The target is a thioredoxin from an actinomycete, a small protein whose family uses a pair of cysteines to exchange disulfide bonds with other proteins. The binder is a 73-residue minibinder. All structures here are computer models, and whether an edit helps, harms or leaves binding alone was likewise judged by computation, not at the bench.

Target sequence: MPWIAVAGDADFAEVAERSRVPVLVDLGVTWCDPCRTVGPTLEQLATEHAGELKLVKVDVDTARRTAARFSVQSVPTLLVLAEGAVLARQSGAAPVACLRAWLDRALSGTGSESGAAQR

Starting binder sequence: DDDDDDDDDDDDDRNRRSPPIYNLEQVRGFSLRRLRRLIRYVRRLARRLDGKSFFLRFFLRQLIRLYRRRRAA

Predicted structure:
Amino acid sequence: MPWIAVAGDADFAEVAERSRVPVLVDLGVTWCDPCRTVGPTLEQLATEHAGELKLVKVDVDTARRTAARFSVQSVPTLLVLAEGAVLARQSGAAPVACLRAWLDRALSGTGSESGAAQR
Amino acid sequence: DDDDDDDDDDDDDRNRRSPPIYNLEQVRGFSLRRLRRLIRYVRRLARRLDGKSFFLRFFLRQLIRLYRRRRAA
């Protein structure tokens, strides 16, 4: 799935911050059951937005500078980035309907007026 | 106490088997008893990971600090 990537401290800027499309960032750890549970949900949401959204997964135990940059104090932590700016932040997992609504709200403000004719 | 976690009918065992919470905002709302149980669980997890997760060590420190502050109040 070309819209799903894994990033660490060395490539987070290129993969997520300089992305041409908005990025859903999943900041978590491998040993965390809520992190594992939310993973498939985020992959589903990214697939629903294929071509318009990129999912980037980050392991905060190995990407320590990235975790510090976003002040990660909870796992999972979810971000929506557009052009390097944080549009939304969600601490913790949630049901897919809640995350979909949250993601859609964050994305509704990302386009220019011509690029996002529907708002 | 653990409020509705295991109080009277604790409903059933499902609340006691809920996934662990690694979210400091939510943990601040835990009863002292629930917080102590979480600390015990996280200590065991940290031992199973041989102390290699920096996030888990950070989280454990925050839990212990919160517990001590709540206990002293």

The modelled site surrounds the cysteine motif. On the target, W31, C32 and P34 lie at the motif, V60 and D61 in a nearby loop, R64 and A67 on a helix, V72 to V75 in another loop, and S91 on a strand. The surface is largely greasy, with exposed backbone and a few charges. The starting binder meets it with a loop (P19, Y22, N23), the start of helix 1 (L24), two helix 2 leucines (L45, L49), S53 in a loop, and helix 3 (F54, F55, L56, F58). The starting binder is the first working design.

## V27A, D50G, F58W

Problem: In the binder, V27 (helix 1) and D50 (a loop) have no steady target contact, while F58 (helix 3) lies against the target's Q73. Could you give your best estimate of whether V27A, D50G and F58W together strengthen, weaken or preserve binding?

Solution: They strengthen it, by this computed estimate. W58 still rests on Q73, and the other two positions still touch nothing. Hydrogen bonds from the binder's N23 and L24 to the target disappear, so the contacts do not explain the gain. A broader aromatic at 58 may help, but the three edits are not separated. All three carry forward.

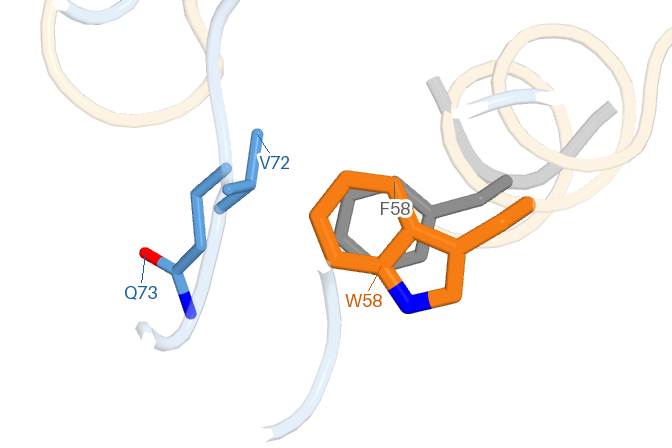
Close-up of F58W with target residues V72 and Q73; the old side chain is gray, the new one orange and the target blue. Here and below, any dashes link polar atoms that lie close in one sampled model; the discussion ignores those that don't recur across predictions.

## D12A, S18N, R69E

Problem: D12 and S18 sit in the binder's N-terminal loop and R69 near the end of helix 3. None has a steady target contact. How would D12A, S18N and R69E change the predicted interaction?

Solution: They likely wouldn't change it. The new residues make no steady contact either, which fits positions away from the interface, even though two of the edits alter charge. The working design stays as it was.

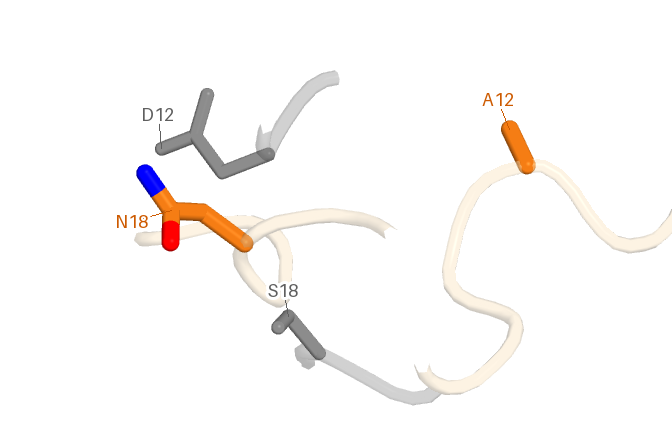
D12A and S18N, with the old binder laid onto the new pose; no target residue is close enough to be drawn.

## P20Y, L49F, F54H

Problem: The binder's P20 (loop) only grazes the target's P34. L49 (helix 2) covers W31. F54 (helix 3) lies on R64, and its backbone hydrogen bonds to D61. Were the binder to carry P20Y, L49F and F54H, how would it fare against the working design?

Solution: Likely much worse, according to the predictions. Y20 does find new partners, resting on the target's G92 and hydrogen bonding to the backbone of A93, and P19 now meets P34. F49 and H54 keep the contacts of the residues they replace, but the binder's L45 comes away from W31. That loss may contribute, though it hardly accounts for so large a drop. The working design is unchanged.

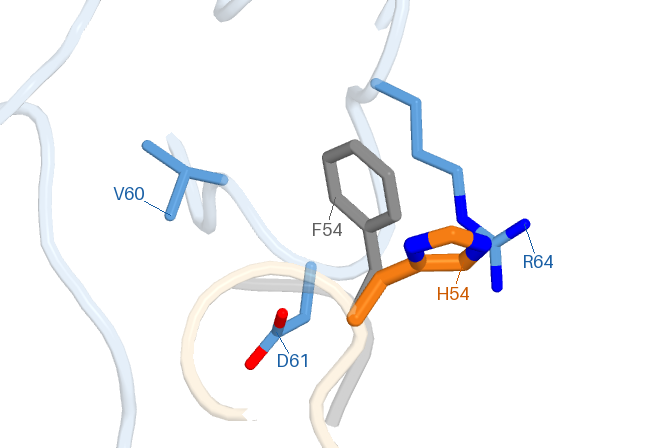
Close-up of F54H with target residues V60, D61 and R64.

## L49I, F55V

Problem: L49 lies on the target's W31. F55, in helix 3, reaches W31, V60, V72, Q73, S74 and V75, and its backbone hydrogen bonds to D61. Is L49I with F55V a gain-of-affinity change, as modelled?

Solution: No, it is predicted to reduce affinity, and by a large margin. The model finds no reliable placement for this binder, so there are no new contacts to read. Valine is smaller than phenylalanine and not aromatic, so it probably fills the site poorly, but L49I could share the blame. Neither edit is kept.

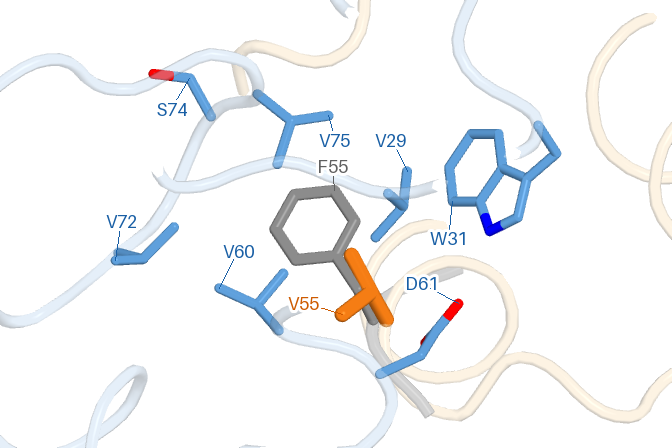
Close-up of F55V with target residues V29, W31, V60, D61, V72, S74 and V75.

## L49F, F54V

Problem: L49 again covers the target's W31, and F54 rests on R64 with its backbone hydrogen bonded to D61. Does the pair L49F and F54V weaken predicted binding?

Solution: Yes, it does, severely. Once more the modelled complex is too uncertain to yield contacts. Swapping an aromatic for the smaller valine at 54 plausibly costs packing, yet L49F is present too and the two cannot be told apart. The working design stands.

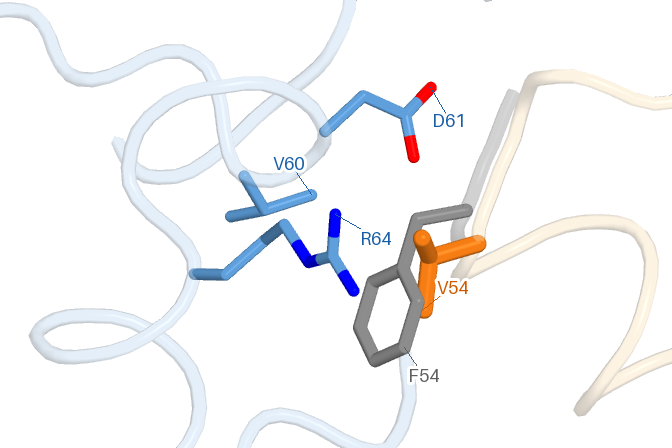
Close-up of F54V with target residues V60, D61 and R64.

## F54W, F55W

Problem: The same two helix 3 phenylalanines are now both enlarged. F54 touches the target's R64, F55 spans W31 to V75, and both backbones hydrogen bond to D61. If F54W and F55W were made, would you call the result a stronger or weaker binder?

Solution: Stronger, as predicted. The W54 side chain hydrogen bonds to the backbone of V60 and D61 and packs against V60, D61, R64 and A67. The W55 side chain hydrogen bonds to the backbone of V72 while keeping most of its packing. Both backbone bonds to D61 survive, and the binder's L24 now rests on Q73. Tryptophan is larger than phenylalanine and its ring can hydrogen bond, which likely helps, though this design doesn't say which position matters more. Both edits join the working design.

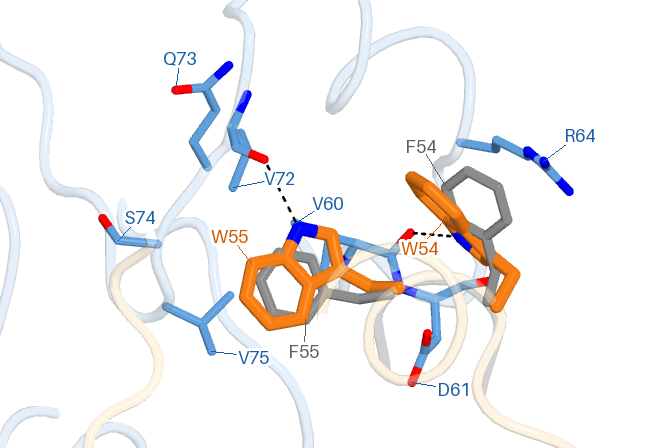
Close-up of F55W and F54W with target residues V60, D61, R64, V72, Q73, S74 and V75.

## D6A, L38Q, W55F

Problem: D6 (N-terminal loop) and L38 (helix 2) have no steady target contact. W55 packs on W31, V60, Q73, S74 and V75, with its side chain bonded to the backbone of V72. Could you estimate whether D6A, L38Q and W55F strengthen, weaken or preserve binding?

Solution: They weaken it, by this computed estimate. F55 keeps the broad packing and the backbone bond to D61, but its side chain no longer hydrogen bonds to V72. The binder's L24 also leaves Q73. The missing bond is a likely reason, since phenylalanine's ring has no polar group, but L38Q is not ruled out. W55 stays.

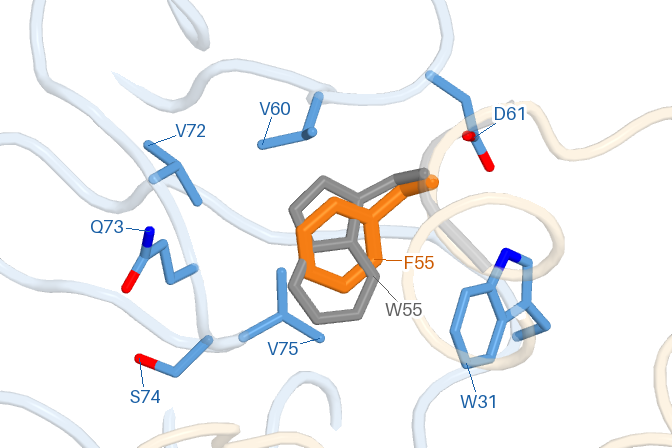
Close-up of W55F with target residues W31, V60, D61, V72, Q73, S74 and V75.

## L45R, W55F

Problem: L45, on helix 2, packs on the target's W31, and W55 makes the contacts just described. How would L45R with W55F change the predicted interaction?

Solution: It would weaken it greatly. R45 hydrogen bonds to the backbone of W31 instead of packing on it. F55 again lacks the side-chain bond to V72, and the binder's L24 loses both its backbone bond to Q73 and its packing there. Trading a greasy side chain for a charged one beside W31 probably adds to the cost of W55F. The working design is kept.

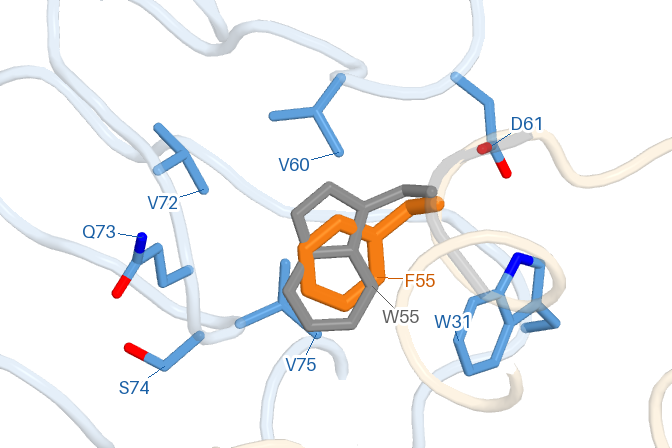
Close-up of W55F with target residues W31, V60, D61, V72, Q73, S74 and V75.

## S18N, W55F

Problem: S18 touches nothing on the target, while W55 is central to the site. Were the binder to carry S18N and W55F, how would it fare relative to the working design?

Solution: Likely worse, the modelling suggests. N18 stays clear of the target. F55 packs widely but has no side-chain bond to V72, and L24 again lets go of Q73. S18N sat in an earlier set with no predicted effect, so the loss leans toward W55F. Neither edit is adopted.

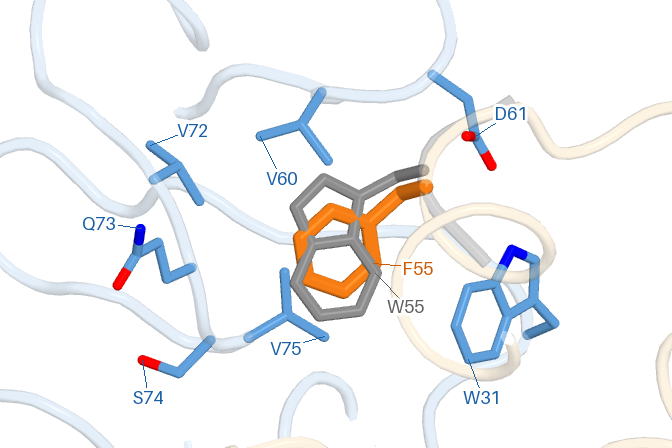
Close-up of W55F with target residues W31, V60, D61, V72, Q73, S74 and V75.

## N23D, R28K

Problem: The binder's N23 (loop) rests on the target's S74, and R28 (helix 1) just brushes Q73. Is N23D with R28K a gain-of-affinity change, by prediction?

Solution: No, predicted affinity is unchanged. D23 still rests on S74, K28 has no steady contact, and L24 no longer packs on Q73. N23D adds a negative charge, but S74 is uncharged, which may be why it is tolerated. The working design remains.

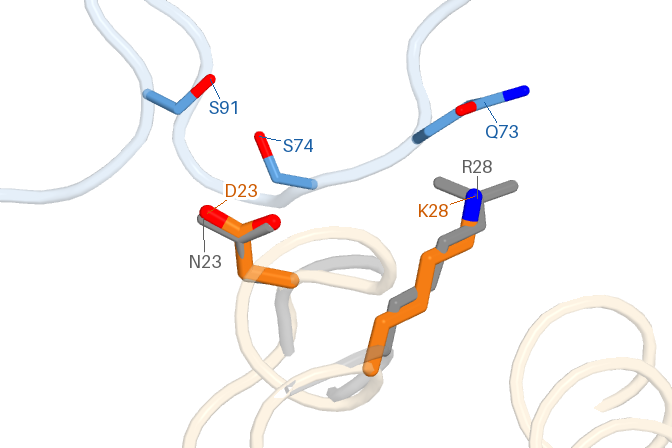
Close-up of N23D and R28K with target residues Q73, S74 and S91.

## I21P, W54F, W55F

Problem: I21, in the binder's loop, has no steady target contact. W54 packs on V60, D61, R64 and A67 and bonds to the backbone of V60 and D61. W55 covers W31 to V75 and bonds to the backbone of V72. Does the set I21P, W54F and W55F weaken binding?

Solution: Yes, it is predicted to. F54 retreats to R64, and F55 keeps its packing but not the side-chain bond to V72. Both backbones still bond to D61, and P19 gains contact with P34. Lost side-chain hydrogen bonds are the likely cause, though I21P came along too. Both tryptophans stay.

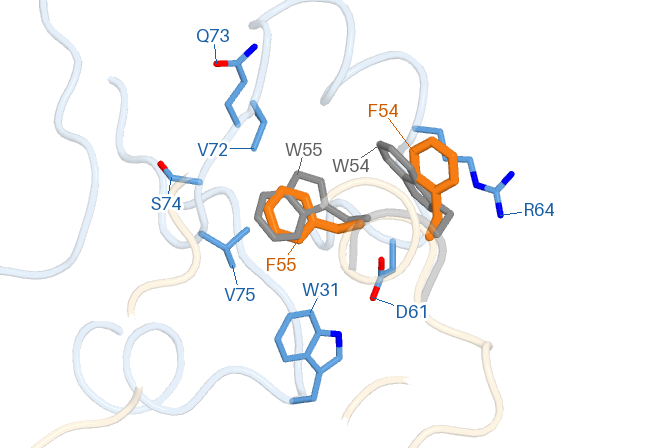
Close-up of W55F and W54F with target residues W31, D61, R64, V72, Q73, S74 and V75.

## S53N, W55F

Problem: S53, in the loop before helix 3, hydrogen bonds to the target's W31 and D61 and packs on W31. W55 sits as before. If S53N and W55F were made, would you call the result a stronger or weaker binder?

Solution: Weaker, and by a wide predicted margin. N53 keeps the bond to D61 and packs on W31 and D61, but loses the bond to W31. F55 lacks the V72 bond, and L24 leaves Q73. The fall is larger than when W55F came with S18N, hinting that the bulkier asparagine suits this spot less well than serine. Nothing carries forward.

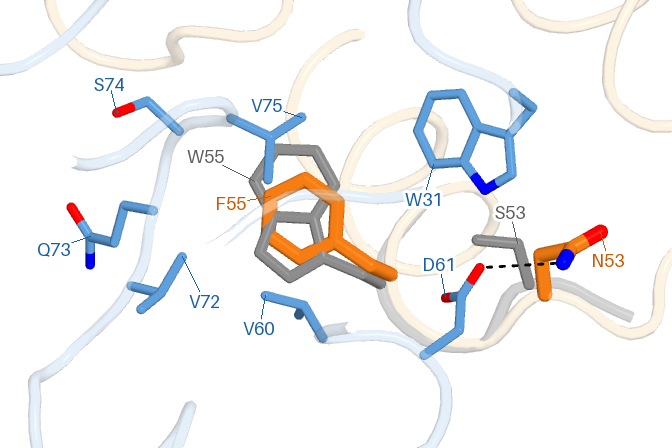
Close-up of W55F and S53N with target residues W31, V60, D61, V72, Q73, S74 and V75.

## D6A, S18N, P19G

Problem: D6, S18 and P19 all lie in the binder's N-terminal loop, none with a steady target contact in the working design. Could you estimate whether D6A, S18N and P19G strengthen, weaken or preserve binding?

Solution: They preserve it, by this computed estimate. The replacements make no steady contact either, so there is little at the interface to gain or lose. The working design stands.

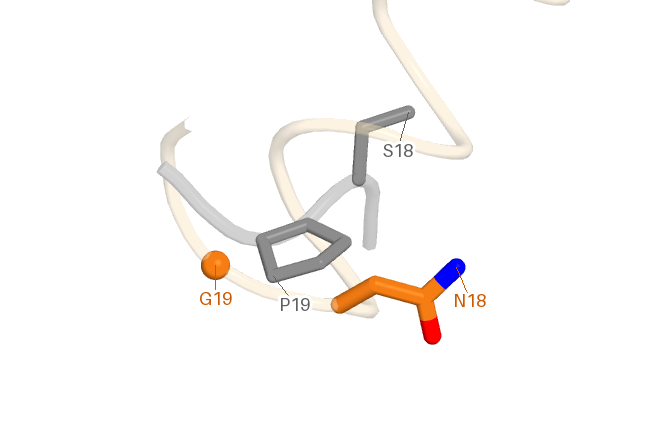
S18N and P19G, with the old binder laid onto the new pose; no target residue is close enough to be drawn.

## P20G, L32I, W54F

Problem: P20 (loop) and L32 (helix 2) have no steady target contact. W54 packs on V60, D61, R64 and A67, its side chain bonded to the backbone of V60 and D61. How would P20G, L32I and W54F change the predicted interaction?

Solution: They likely wouldn't change it. G20 just brushes P34. F54 gives up the side-chain bonds and most of the packing, keeping R64 and the backbone bond to D61. Here W55 is intact, so phenylalanine at 54 appears tolerable, unless a companion edit offsets a loss. The working design keeps W54.

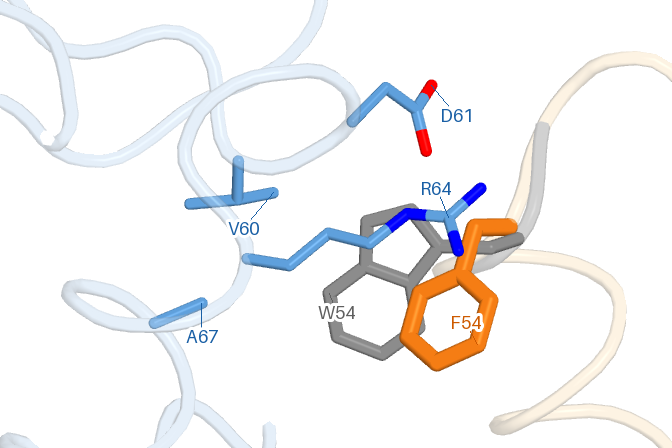
Close-up of W54F with target residues V60, D61, R64 and A67.

## L24M, S53D, L56E

Problem: The binder's L24 packs on Q73, with a hydrogen bond between the two backbones. S53 bonds to W31 and D61, and L56 (helix 3) lies on W31. Were the binder to carry L24M, S53D and L56E, how would it fare?

Solution: Likely far worse than the working design, on the modelled evidence. No trustworthy arrangement emerges, so no contacts can be compared. S53D would put a negative charge near the target's own D61, a plausible source of repulsion, but the three edits cannot be separated. All are dropped.

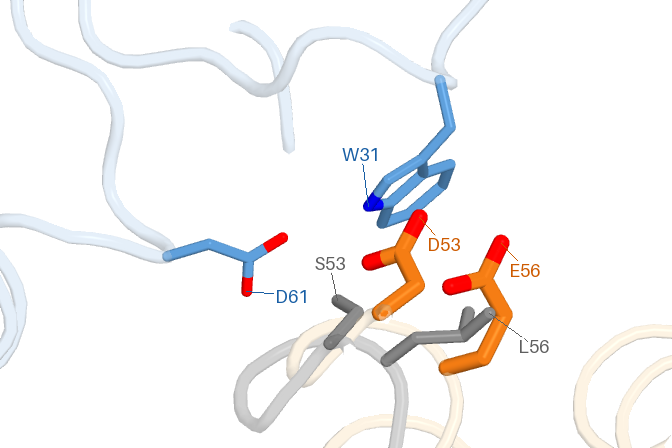
Close-up of S53D and L56E, with the variant laid onto the earlier design's pose and target residues W31 and D61.

## R33P, W54F, W55F

Problem: R33, on the binder's helix 2, has no steady target contact. W54 and W55 make the packing and side-chain bonds already described. Is the set R33P, W54F and W55F a predicted gain in affinity?

Solution: No, it is predicted to reduce affinity. F54 keeps only R64 and its backbone bond to D61, F55 loses the side-chain bond to V72, and L24 leaves Q73. The missing V72 bond again accompanies a loss, although a proline within a helix could also do harm. The working design is unchanged.

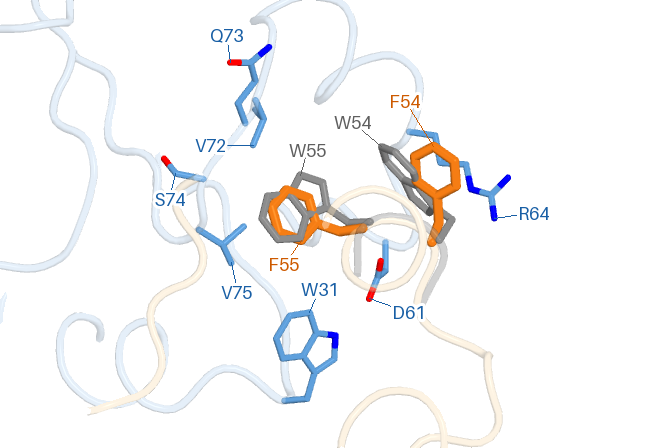
Close-up of W55F and W54F with target residues W31, D61, R64, V72, Q73, S74 and V75.

## L24Y, L49A, L56R

Problem: The binder's L24 packs on Q73 and shares a backbone hydrogen bond with it, while L49 and L56 both lie on the target's W31. Does the set L24Y, L49A and L56R weaken binding?

Solution: Yes, by a large predicted margin. Yet each new residue keeps its predecessor's contacts: Y24 with Q73, A49 and R56 with W31. The contacts therefore don't explain the loss. Smaller or charged side chains may cover W31 less well than leucines. The working design is retained.

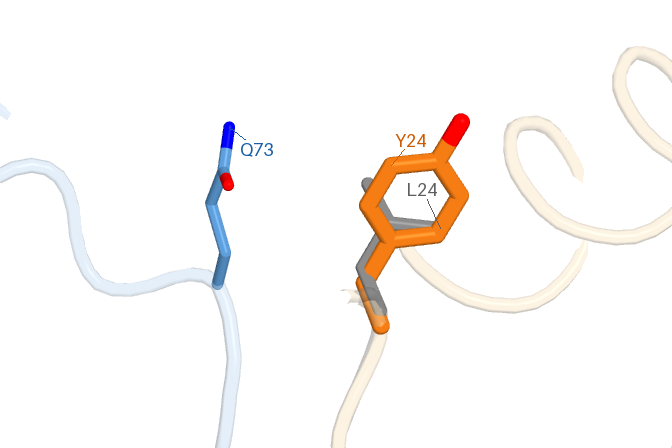
Close-up of L24Y with target residue Q73.

## Y22R, L24H

Problem: Y22, in the binder's loop, packs on the target's W31, C32 and V75 and shares a backbone hydrogen bond with V75. L24 holds Q73. If Y22R and L24H were made, would you call the result a stronger or weaker binder?

Solution: Much weaker, by prediction. The modelled pose is not dependable, so new contacts cannot be listed. Arginine puts a charge where an aromatic ring had met a greasy patch, a likely problem, but L24H may contribute. Y22 and L24 stay.

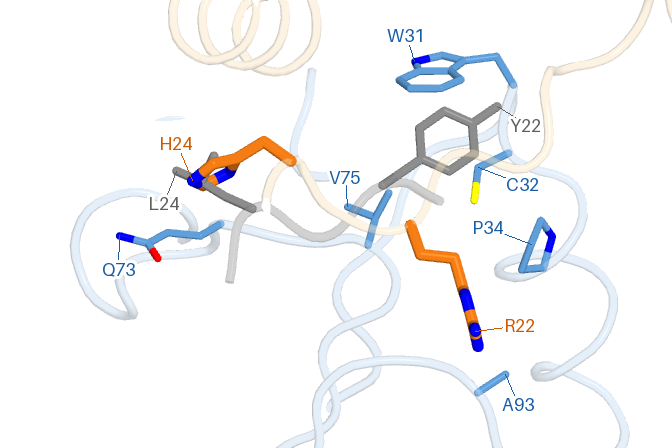
Close-up of Y22R and L24H with target residues W31, C32, P34, Q73, V75 and A93.

## R28K, L45F

Problem: R28 just brushes the target's Q73, and L45 packs on W31. Could you estimate whether R28K and L45F strengthen, weaken or preserve binding?

Solution: They preserve it, by this computed estimate. K28 has no steady contact, and F45 still packs on W31. Both leucine and phenylalanine are greasy, which probably explains why the swap is tolerated. The working design is not replaced.

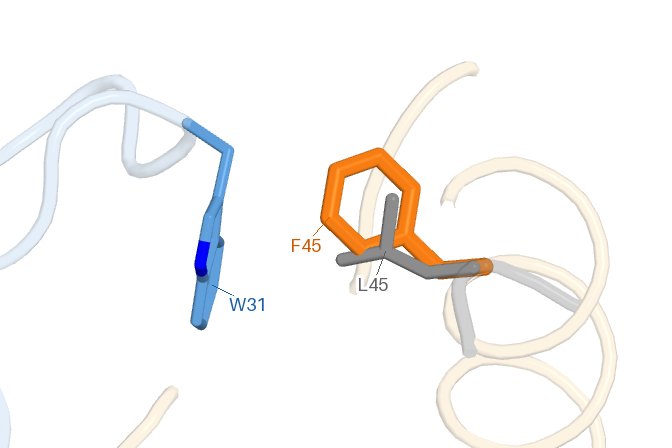
Close-up of L45F with target residue W31.

## The best design

The overall best is the starting binder with V27A, D50G, F58W, F54W and F55W. It is predicted to bind far better than the start, and its modelled interface is confident.

Final binder sequence: DDDDDDDDDDDDDRNRRSPPIYNLEQARGFSLRRLRRLIRYVRRLARRLGGKSWWLRWFLRQLIRLYRRRRAA

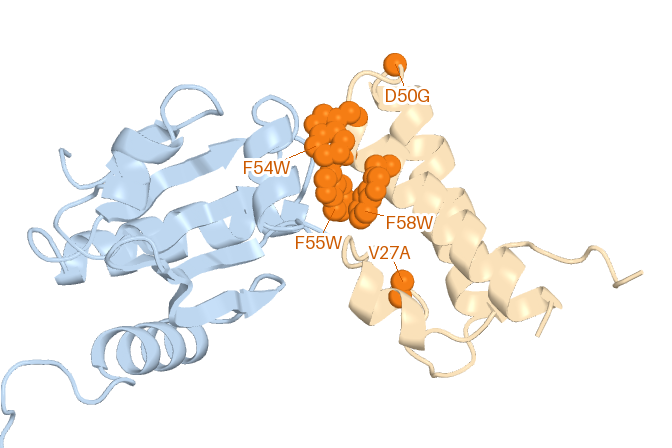
The whole final complex, target pale blue and binder pale orange, with the side chains that differ from the start as orange spheres.

## What this target wants from a binder

The predictions favor a greasy, aromatic face with hydrogen bonds at its edges. Position 55 carries the clearest lesson: tryptophan packs from W31 to V75 and bonds to the backbone of V72. Every set with W55F is predicted to be weaker, and the one set with valine there had no reliable pose. Position 54 is more forgiving. Tryptophan makes more contacts, but phenylalanine looks comparable when W55 is kept, while histidine and valine appeared only in sets that fared badly.

Around W31, the predictions favor greasy side chains at 45, 49 and 56. Leucine or phenylalanine serves at 45, whereas arginine came with a large loss. At 49, isoleucine, phenylalanine and alanine all appeared in much weaker sets, as did both charged residues at 56, so leucine is the safer choice, though none was tested alone. Serine at 53, tyrosine at 22 and leucine at 24 are also best kept on present evidence, with the same caution. Aspartate at 53 is a particular risk beside the target's D61.

Position 23 seems to accept asparagine or aspartate, and 28 arginine or lysine. Edits at 6, 12, 18, 19 and 69, away from steady contact, are predicted to matter little. Tryptophan at 58 came with a gain, but alongside V27A and D50G, so its own share is unknown.